User: The target is a tail fiber protein: MTIFIIDGTNPIMDAVGDQPTERSITLQNKGLSDITEPFTQVLVQAGQKVTFTLIGDEAHKQLLDNLDQINGLKGNVLQIVPTEAEEPTVPASGL

The starting minibinder is: SMLRRYTRETRGYVNTRRFDDALRTIEMAKAHVKKHGLPDYFYKKFNFLKSLVIGYRVAVNNGDDKMRRQAFQDINDIMDVILAAA

Structure prediction before any mutation:
């Protein structure tokens, strides 16, 4: 029992979460035209929000850089906003 | 300048839907910016252009006319910005 417990001594356990580096990102389009983010292919309709999952730190940097470029071209219309964690829009059929 | 040349070559490849050649040319432009210590501004512009070309290829392959036109317009807009600054 006490010899080797799969706990903090296991390298896999030290990498808690198995390093998927998942992020829930919510984009809000405050503009008057639909905007597609070209890296993720996410479409955000005018005046709407979209939440999606982004995997990896490099992908996150790429997204942030692209948002900066889009906002430079189109006038600061596409923003990351806080993701609502409670009562997600996912169907509650499992609860 | 070489950045202008890379941009014109990328446009030619995009216009003829030679996407692998366009993407390779963009990577050459990015490497050129790093090698010669040019402003990071250009690196970021070419990297955004890469995203747009990939998205344009997807739209072409999917037959999504709205997405295709939007991506193509944005490609031309970012190329014009690069050409004006280079």
């Amino acid at each position: 029992m006490t010899i080797f417990i799969i706990d903090g001594t296991n390298p896999i356990m030290d990498a808690v979460g198995d390093q998927p580096t998942e992020r829930s990102i919510t984009l809000q389009n405050k503009g008057l035209s639909d905007i597609t983010e070209p890296f993720t292919q996410v479409l955000v309709q005018a005046g709407q929000k979209v939440t999606f999952t982004l995997i990896g730190d490099e992908a996150h940097k790429q997204l942030l850089d692209n948002l900066d470029q889009i906002n430079g071209l189109k006038g600061n219309v596409l923003q990351i906003v806080p993701t609502e964690a409670e009562e997600p829009t996912v169907p509650a059929s499992g609860l | 300048s070489m950045l202008r040349r890379y941009t014109r070559e990328t446009r030619g490849y995009v216009n003829t839907r030679r996407f692998d050649d366009a993407l390779r040319t963009i990577e050459m432009a990015k490497a050129h910016v790093k090698k010669h210590g040019l402003p990071d501004y250009f690196y970021k512009k070419f990297n955004f252009l890469k995203s747009l070309v990939i998205g344009y290829r997807v739209a072409v392959n999917n037959g999504d006319d709205k997405m295709r036109r939007q991506a193509f317009q944005d490609i031309n807009d970012i190329m014009d910005v690069i050409l004006a600054a280079a």

All structures and effects here are computed rather than measured, with outcomes drawn from comparing predicted interfaces.

Evaluate p.Lys44Arg against the starting design, our reference. Binder Lys44, in helix 3, grazes target Asp65 and Gln69.

Reply: It probably matches the reference, which stays unchanged. Arg44 forms salt bridges with target Asp65 and Asp68 and a backbone hydrogen bond to Gln69. Binder Met67 gains packing against target Thr36, but binder Lys45 loses its packing against Gln69, perhaps offsetting the gains.

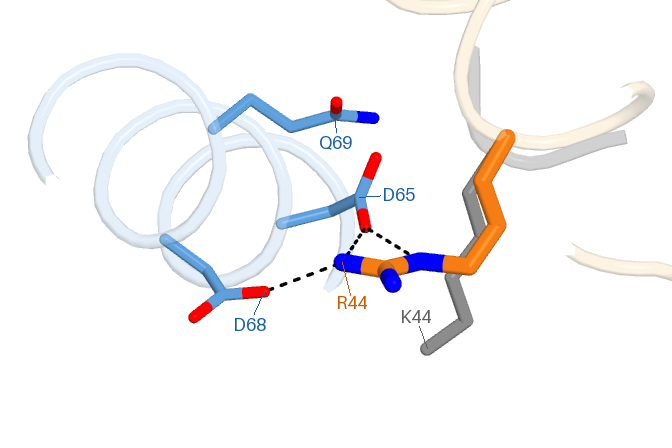
Substitution p.Lys44Arg, old side chain gray and new orange, with target Asp65, Asp68 and Gln69 in blue. These views use one predicted model apiece and draw its polar contacts as dashes; some don't hold up in repeat predictions, and the text doesn't count them.

User: Binder Lys45 lies against target Gln69 and hydrogen-bonds to it. Could p.Lys45Asn cost some grip?

Reply: Yes, the predicted grip loosens sharply. Asn45 hardly reaches Gln69, probably being too short to keep the hydrogen bond.

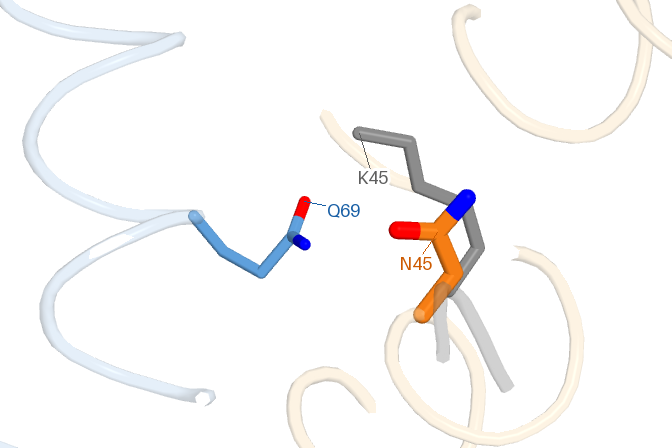
Substitution p.Lys45Asn with target Gln69.

User: Binder Phe48 nestles among target Pro38, Asn66, Gln69 and Ile70. If I introduce p.Phe48Arg, does binding go down?

Reply: Yes, predicted binding drops steeply. No reliable bound arrangement emerges, possibly because this partly nonpolar patch accommodates a charge poorly.

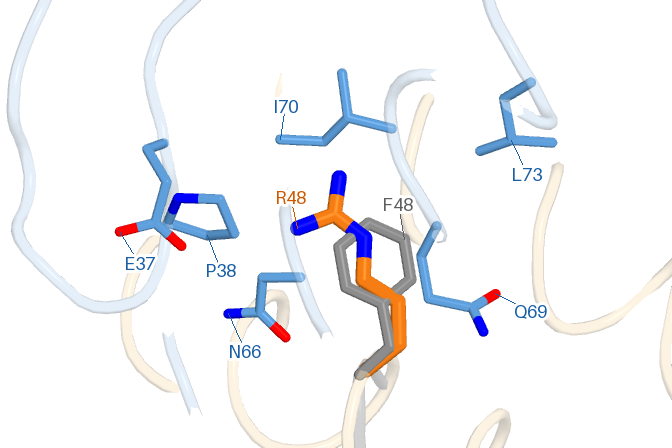
Substitution p.Phe48Arg overlaid on the reference pose, with target Glu37, Pro38, Asn66, Gln69, Ile70 and Leu73.

User: Evaluate p.Leu52Phe. Binder Leu52 rests against target Pro38.

Reply: It probably underperforms the reference by a wide margin. The binder's placement becomes uncertain; the rigid ring may be too bulky beside Pro38.

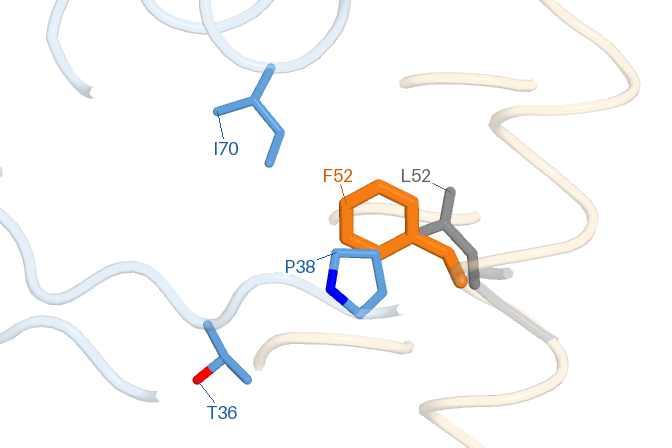
Substitution p.Leu52Phe with target Thr36, Pro38 and Ile70.

User: Binder Asn47 hydrogen-bonds to target Gln62. Could p.Asn47Thr weaken the hold?

Reply: Yes, the modelled hold loosens. Thr47 only brushes Gln62, and its hydroxyl probably cannot reach as far as the amide does.

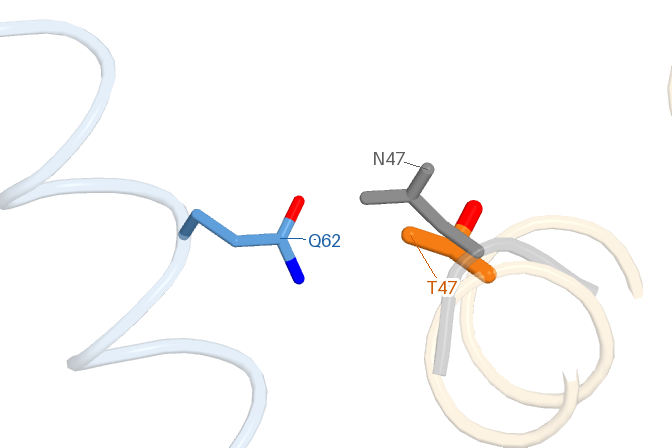
Substitution p.Asn47Thr with target Gln62.

User: So if I introduce p.Phe48Ser, removing the ring that contacts target Pro38, Asn66, Gln69 and Ile70, does binding go down?

Reply: Yes, it is predicted to fall greatly. The binder has no dependable placement, and small, polar serine presumably leaves the ring's space empty.

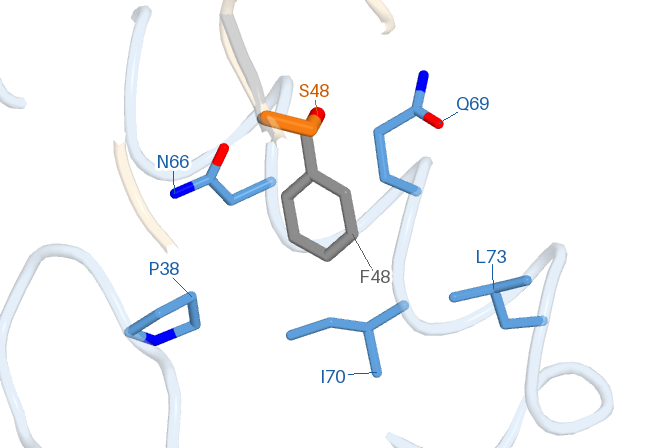
Substitution p.Phe48Ser overlaid on the reference pose, with target Pro38, Asn66, Gln69, Ile70 and Leu73.

User: Evaluate p.Met67Leu. Binder Met67, in helix 4, skims target Thr36 and Gln41.

Reply: It probably outperforms the reference and is carried forward. Leu67 settles against Thr36 on a target strand, although binder Lys45 loses its packing against target Gln69. Less flexible than methionine, leucine may sit more steadily against the threonine.

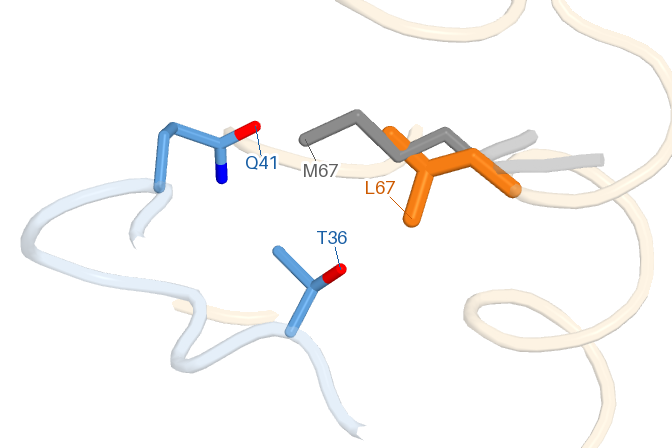
Substitution p.Met67Leu with target Thr36 and Gln41.

User: Binder Tyr41 makes no consistent contact with the target. Could p.Tyr41Asp cost some grip?

Reply: No, the predicted grip tightens, and this becomes the reference. Asp41 lightly touches target Gln69, while binder Lys44 gains a salt bridge to target Asp65. The benefit may be indirect, with aspartate helping to position that lysine.

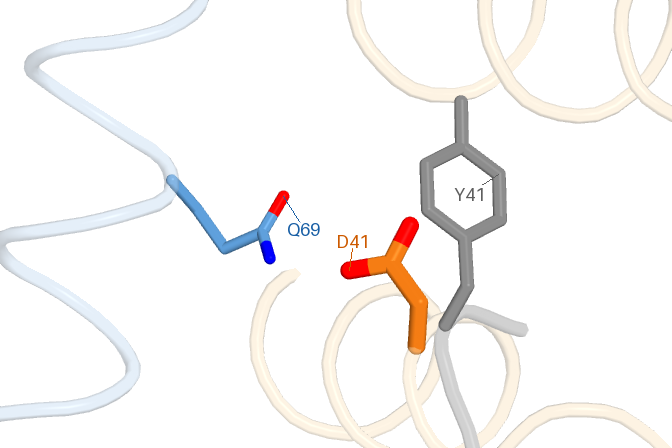
Substitution p.Tyr41Asp with target Gln69.

User: Binder Ile54 grazes Leu95, the target's last residue. If I introduce p.Ile54Arg, does binding drop?

Reply: No, computed binding holds steady, and the reference keeps isoleucine. Arg54 finds no lasting partner on the target, suggesting a peripheral position.

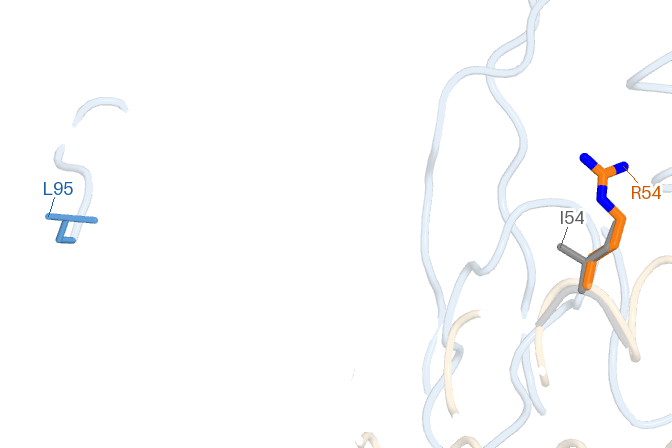
Substitution p.Ile54Arg with target Leu95.

User: Evaluate p.Met79Ala. Binder Met79 has no stable contact with the target.

Reply: It probably matches the reference and is not kept. Ala79 makes no stable contact either, so the interface likely has little to lose.

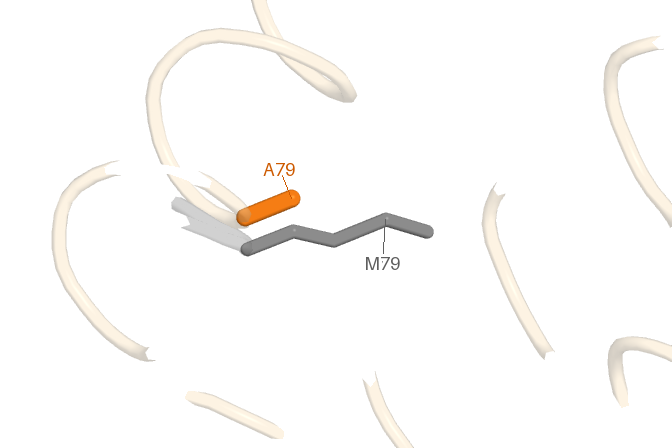
Substitution p.Met79Ala, with no target residue close enough to draw.

User: Binder Phe48 now contacts target Leu73 as well as Pro38, Asn66, Gln69 and Ile70. Could p.Phe48Val loosen the grip?

Reply: Yes, the predicted grip loosens severely. The binder cannot be placed reliably. Nonpolar character alone seems insufficient, as valine is probably too small to span this patch.

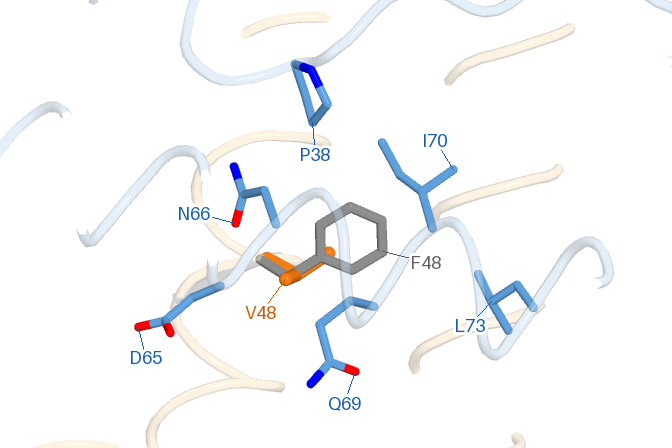
Substitution p.Phe48Val overlaid on the reference pose, with target Pro38, Asp65, Asn66, Gln69, Ile70 and Leu73.

User: Binder Gly55 scarcely meets target Gln41. So if I introduce p.Gly55Leu, does binding go down?

Reply: No, predicted binding goes up, and Leu55 joins the reference. It fits against target Thr36, Pro38 and Gln41, probably filling space that glycine leaves open. Leucine also generally suits a helix better.

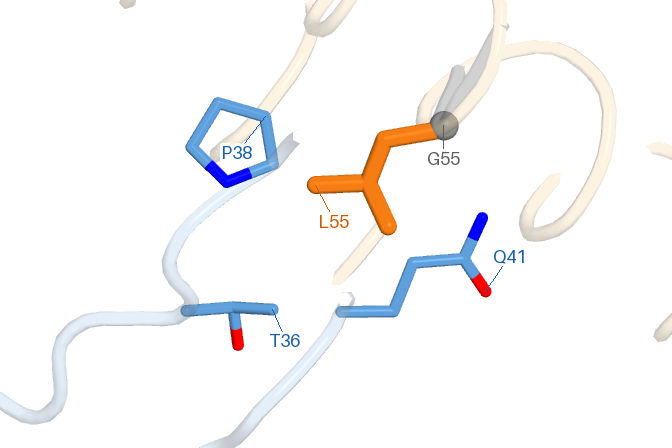
Substitution p.Gly55Leu with target Thr36, Pro38 and Gln41.

User: Evaluate p.Ser51His. Binder Ser51 sits against target Pro38 and Phe39 and hydrogen-bonds to Asn66.

Reply: It probably performs like the reference, so serine stays. His51 keeps those contacts and adds a hydrogen bond to target Gln62. The contacts do not explain why that brings no gain.

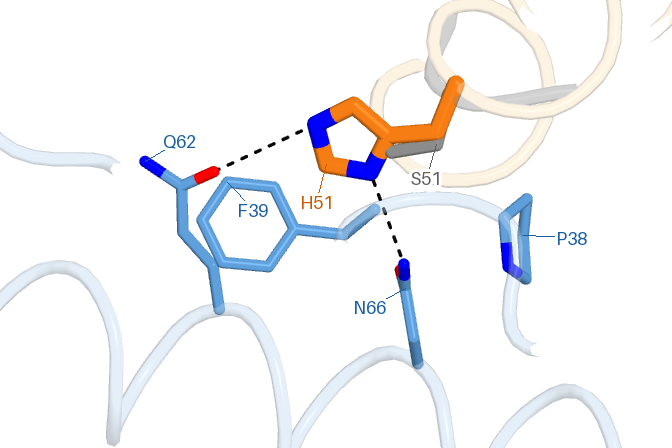
Substitution p.Ser51His with target Pro38, Phe39, Gln62 and Asn66.

User: Binder Ile78 brushes target Gln69 and Leu73. Could p.Ile78Trp cost some grip?

Reply: Yes, the modelled grip loosens. Trp78 presses against both, and binder Gln70 gains a hydrogen bond to the backbone of target Asp34. However, binder Lys45 loses its hydrogen bond to Gln69, while binder Phe48 and Ser51 lose packing against target Leu73 and Phe39, respectively. The large ring probably displaces more useful contacts.

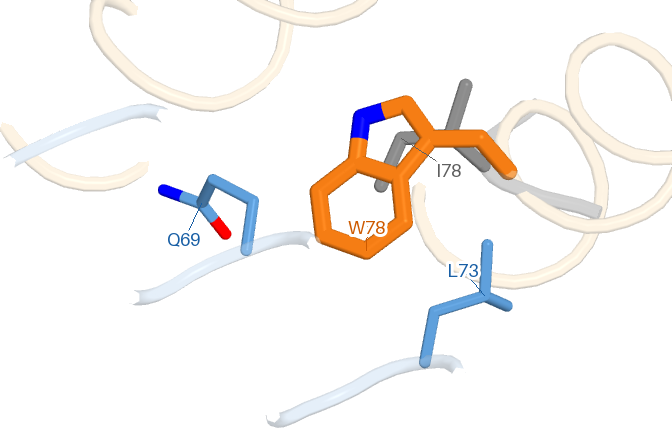
Substitution p.Ile78Trp with target Gln69 and Leu73.

User: Binder Lys44 now lies against target Asp65 and forms a salt bridge with it. If I introduce p.Lys44Asn, does binding fall?

Reply: No, it is expected to hold steady, and lysine stays. Asn44 retains the packing without the bridge, suggesting that this charge pair adds little and may not explain the gain from p.Tyr41Asp.

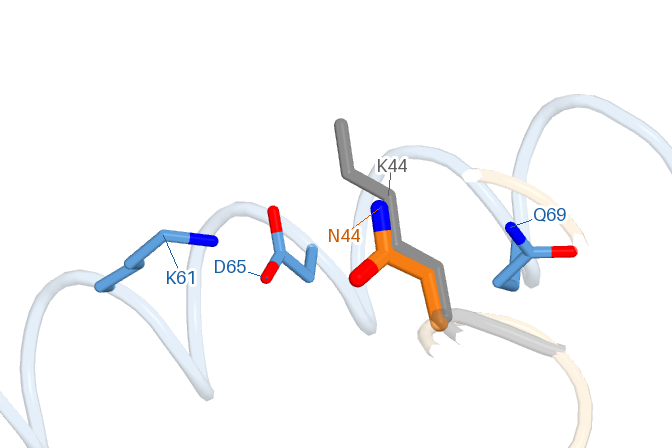
Substitution p.Lys44Asn with target Lys61, Asp65 and Gln69.

User: Evaluate p.Gln70His. Binder Gln70 makes glancing contact with target Asp34.

Reply: It probably matches the reference and is not adopted. His70 has no persistent target contact, so the original touch likely matters little.

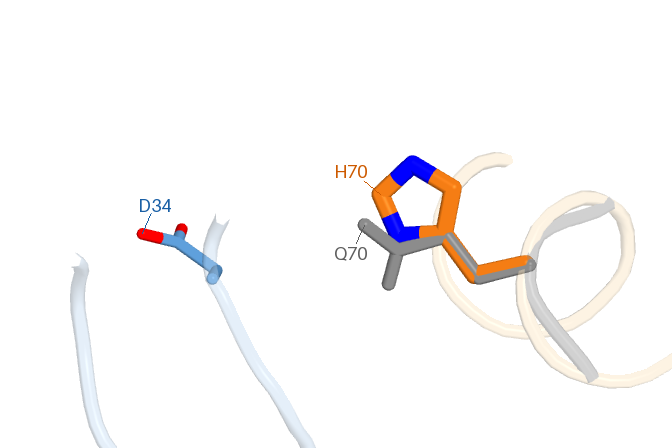
Substitution p.Gln70His with target Asp34.

User: With binder Lys44 bridging to target Asp65 in the current reference, could p.Lys44Arg cost any grip?

Reply: No, the predicted grip stays as before, as does the reference. Arg44 rests against Asp65 without a salt bridge here, again suggesting a tolerant position.

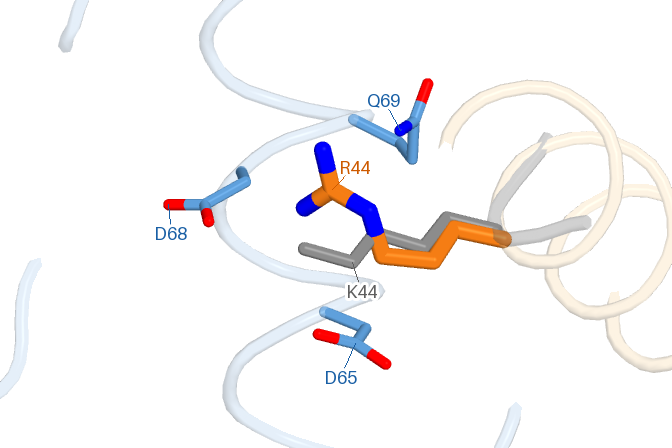
Substitution p.Lys44Arg with target Asp65, Asp68 and Gln69.

User: Binder Phe48 still contacts target Pro38, Asn66, Gln69, Ile70 and Leu73. If I introduce p.Phe48Tyr, does binding go down?

Reply: No, predicted binding holds steady, and phenylalanine stays. Tyr48 keeps those contacts except Leu73, which also loses packing with binder Asp77 but gains it with binder Ile78. The shared aromatic ring probably supplies what arginine, serine and valine cannot.

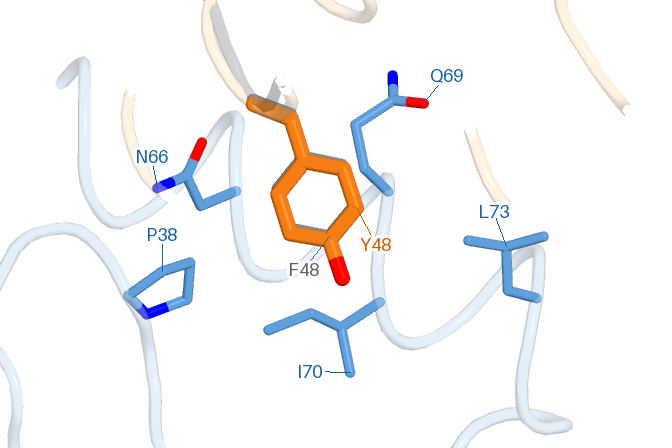
Substitution p.Phe48Tyr with target Pro38, Asn66, Gln69, Ile70 and Leu73.

User: Which design ranks best overall, and what does this target want from a binder?

Reply: The best combines p.Met67Leu, p.Tyr41Asp and p.Gly55Leu. It is predicted to outperform the start by far, with a confidently modelled interface.

Its sequence is: SMLRRYTRETRGYVNTRRFDDALRTIEMAKAHVKKHGLPDDFYKKFNFLKSLVILYRVAVNNGDDKLRRQAFQDINDIMDVILAAA

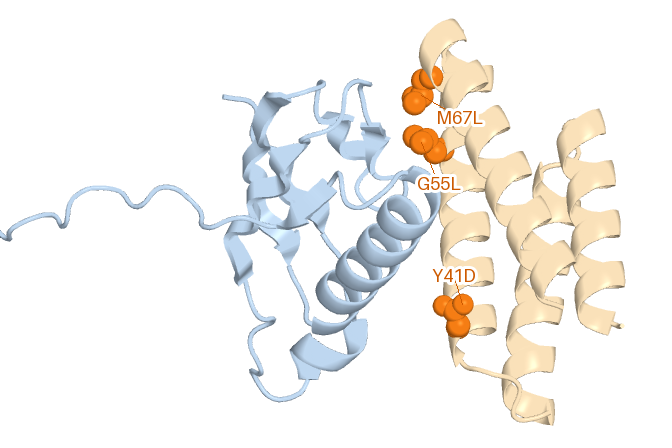
The final complex, target pale blue and binder pale orange, with side chains that differ from the start as orange spheres.

The predictions favor an aromatic anchor, phenylalanine or tyrosine, at binder position 48, spanning the target's Pro38 loop and the helix bearing Asn66, Gln69 and Ile70. Beside it, they favor leucines at binder positions 52, 55 and 67, which together cover target Thr36, Pro38 and Gln41.

Around this core, they favor polar side chains with enough reach: binder Lys45 for target Gln69, and binder Asn47 for target Gln62, although that contact is packing rather than a hydrogen bond in the final model. Aspartate is preferred to tyrosine at binder position 41 and ends up hydrogen-bonded to Gln69. Serine or histidine at binder position 51 can bond to target Asn66. Binder Lys66 and Asp74 pair with target Asp34 and Lys74, respectively, though no trial tests their importance. Binder positions 44, 54, 70 and 79 tolerate the substitutions tried.

The predictions argue against small or charged residues at binder position 48, shorter side chains at 45 and 47, and bulky rings at 52 and 78.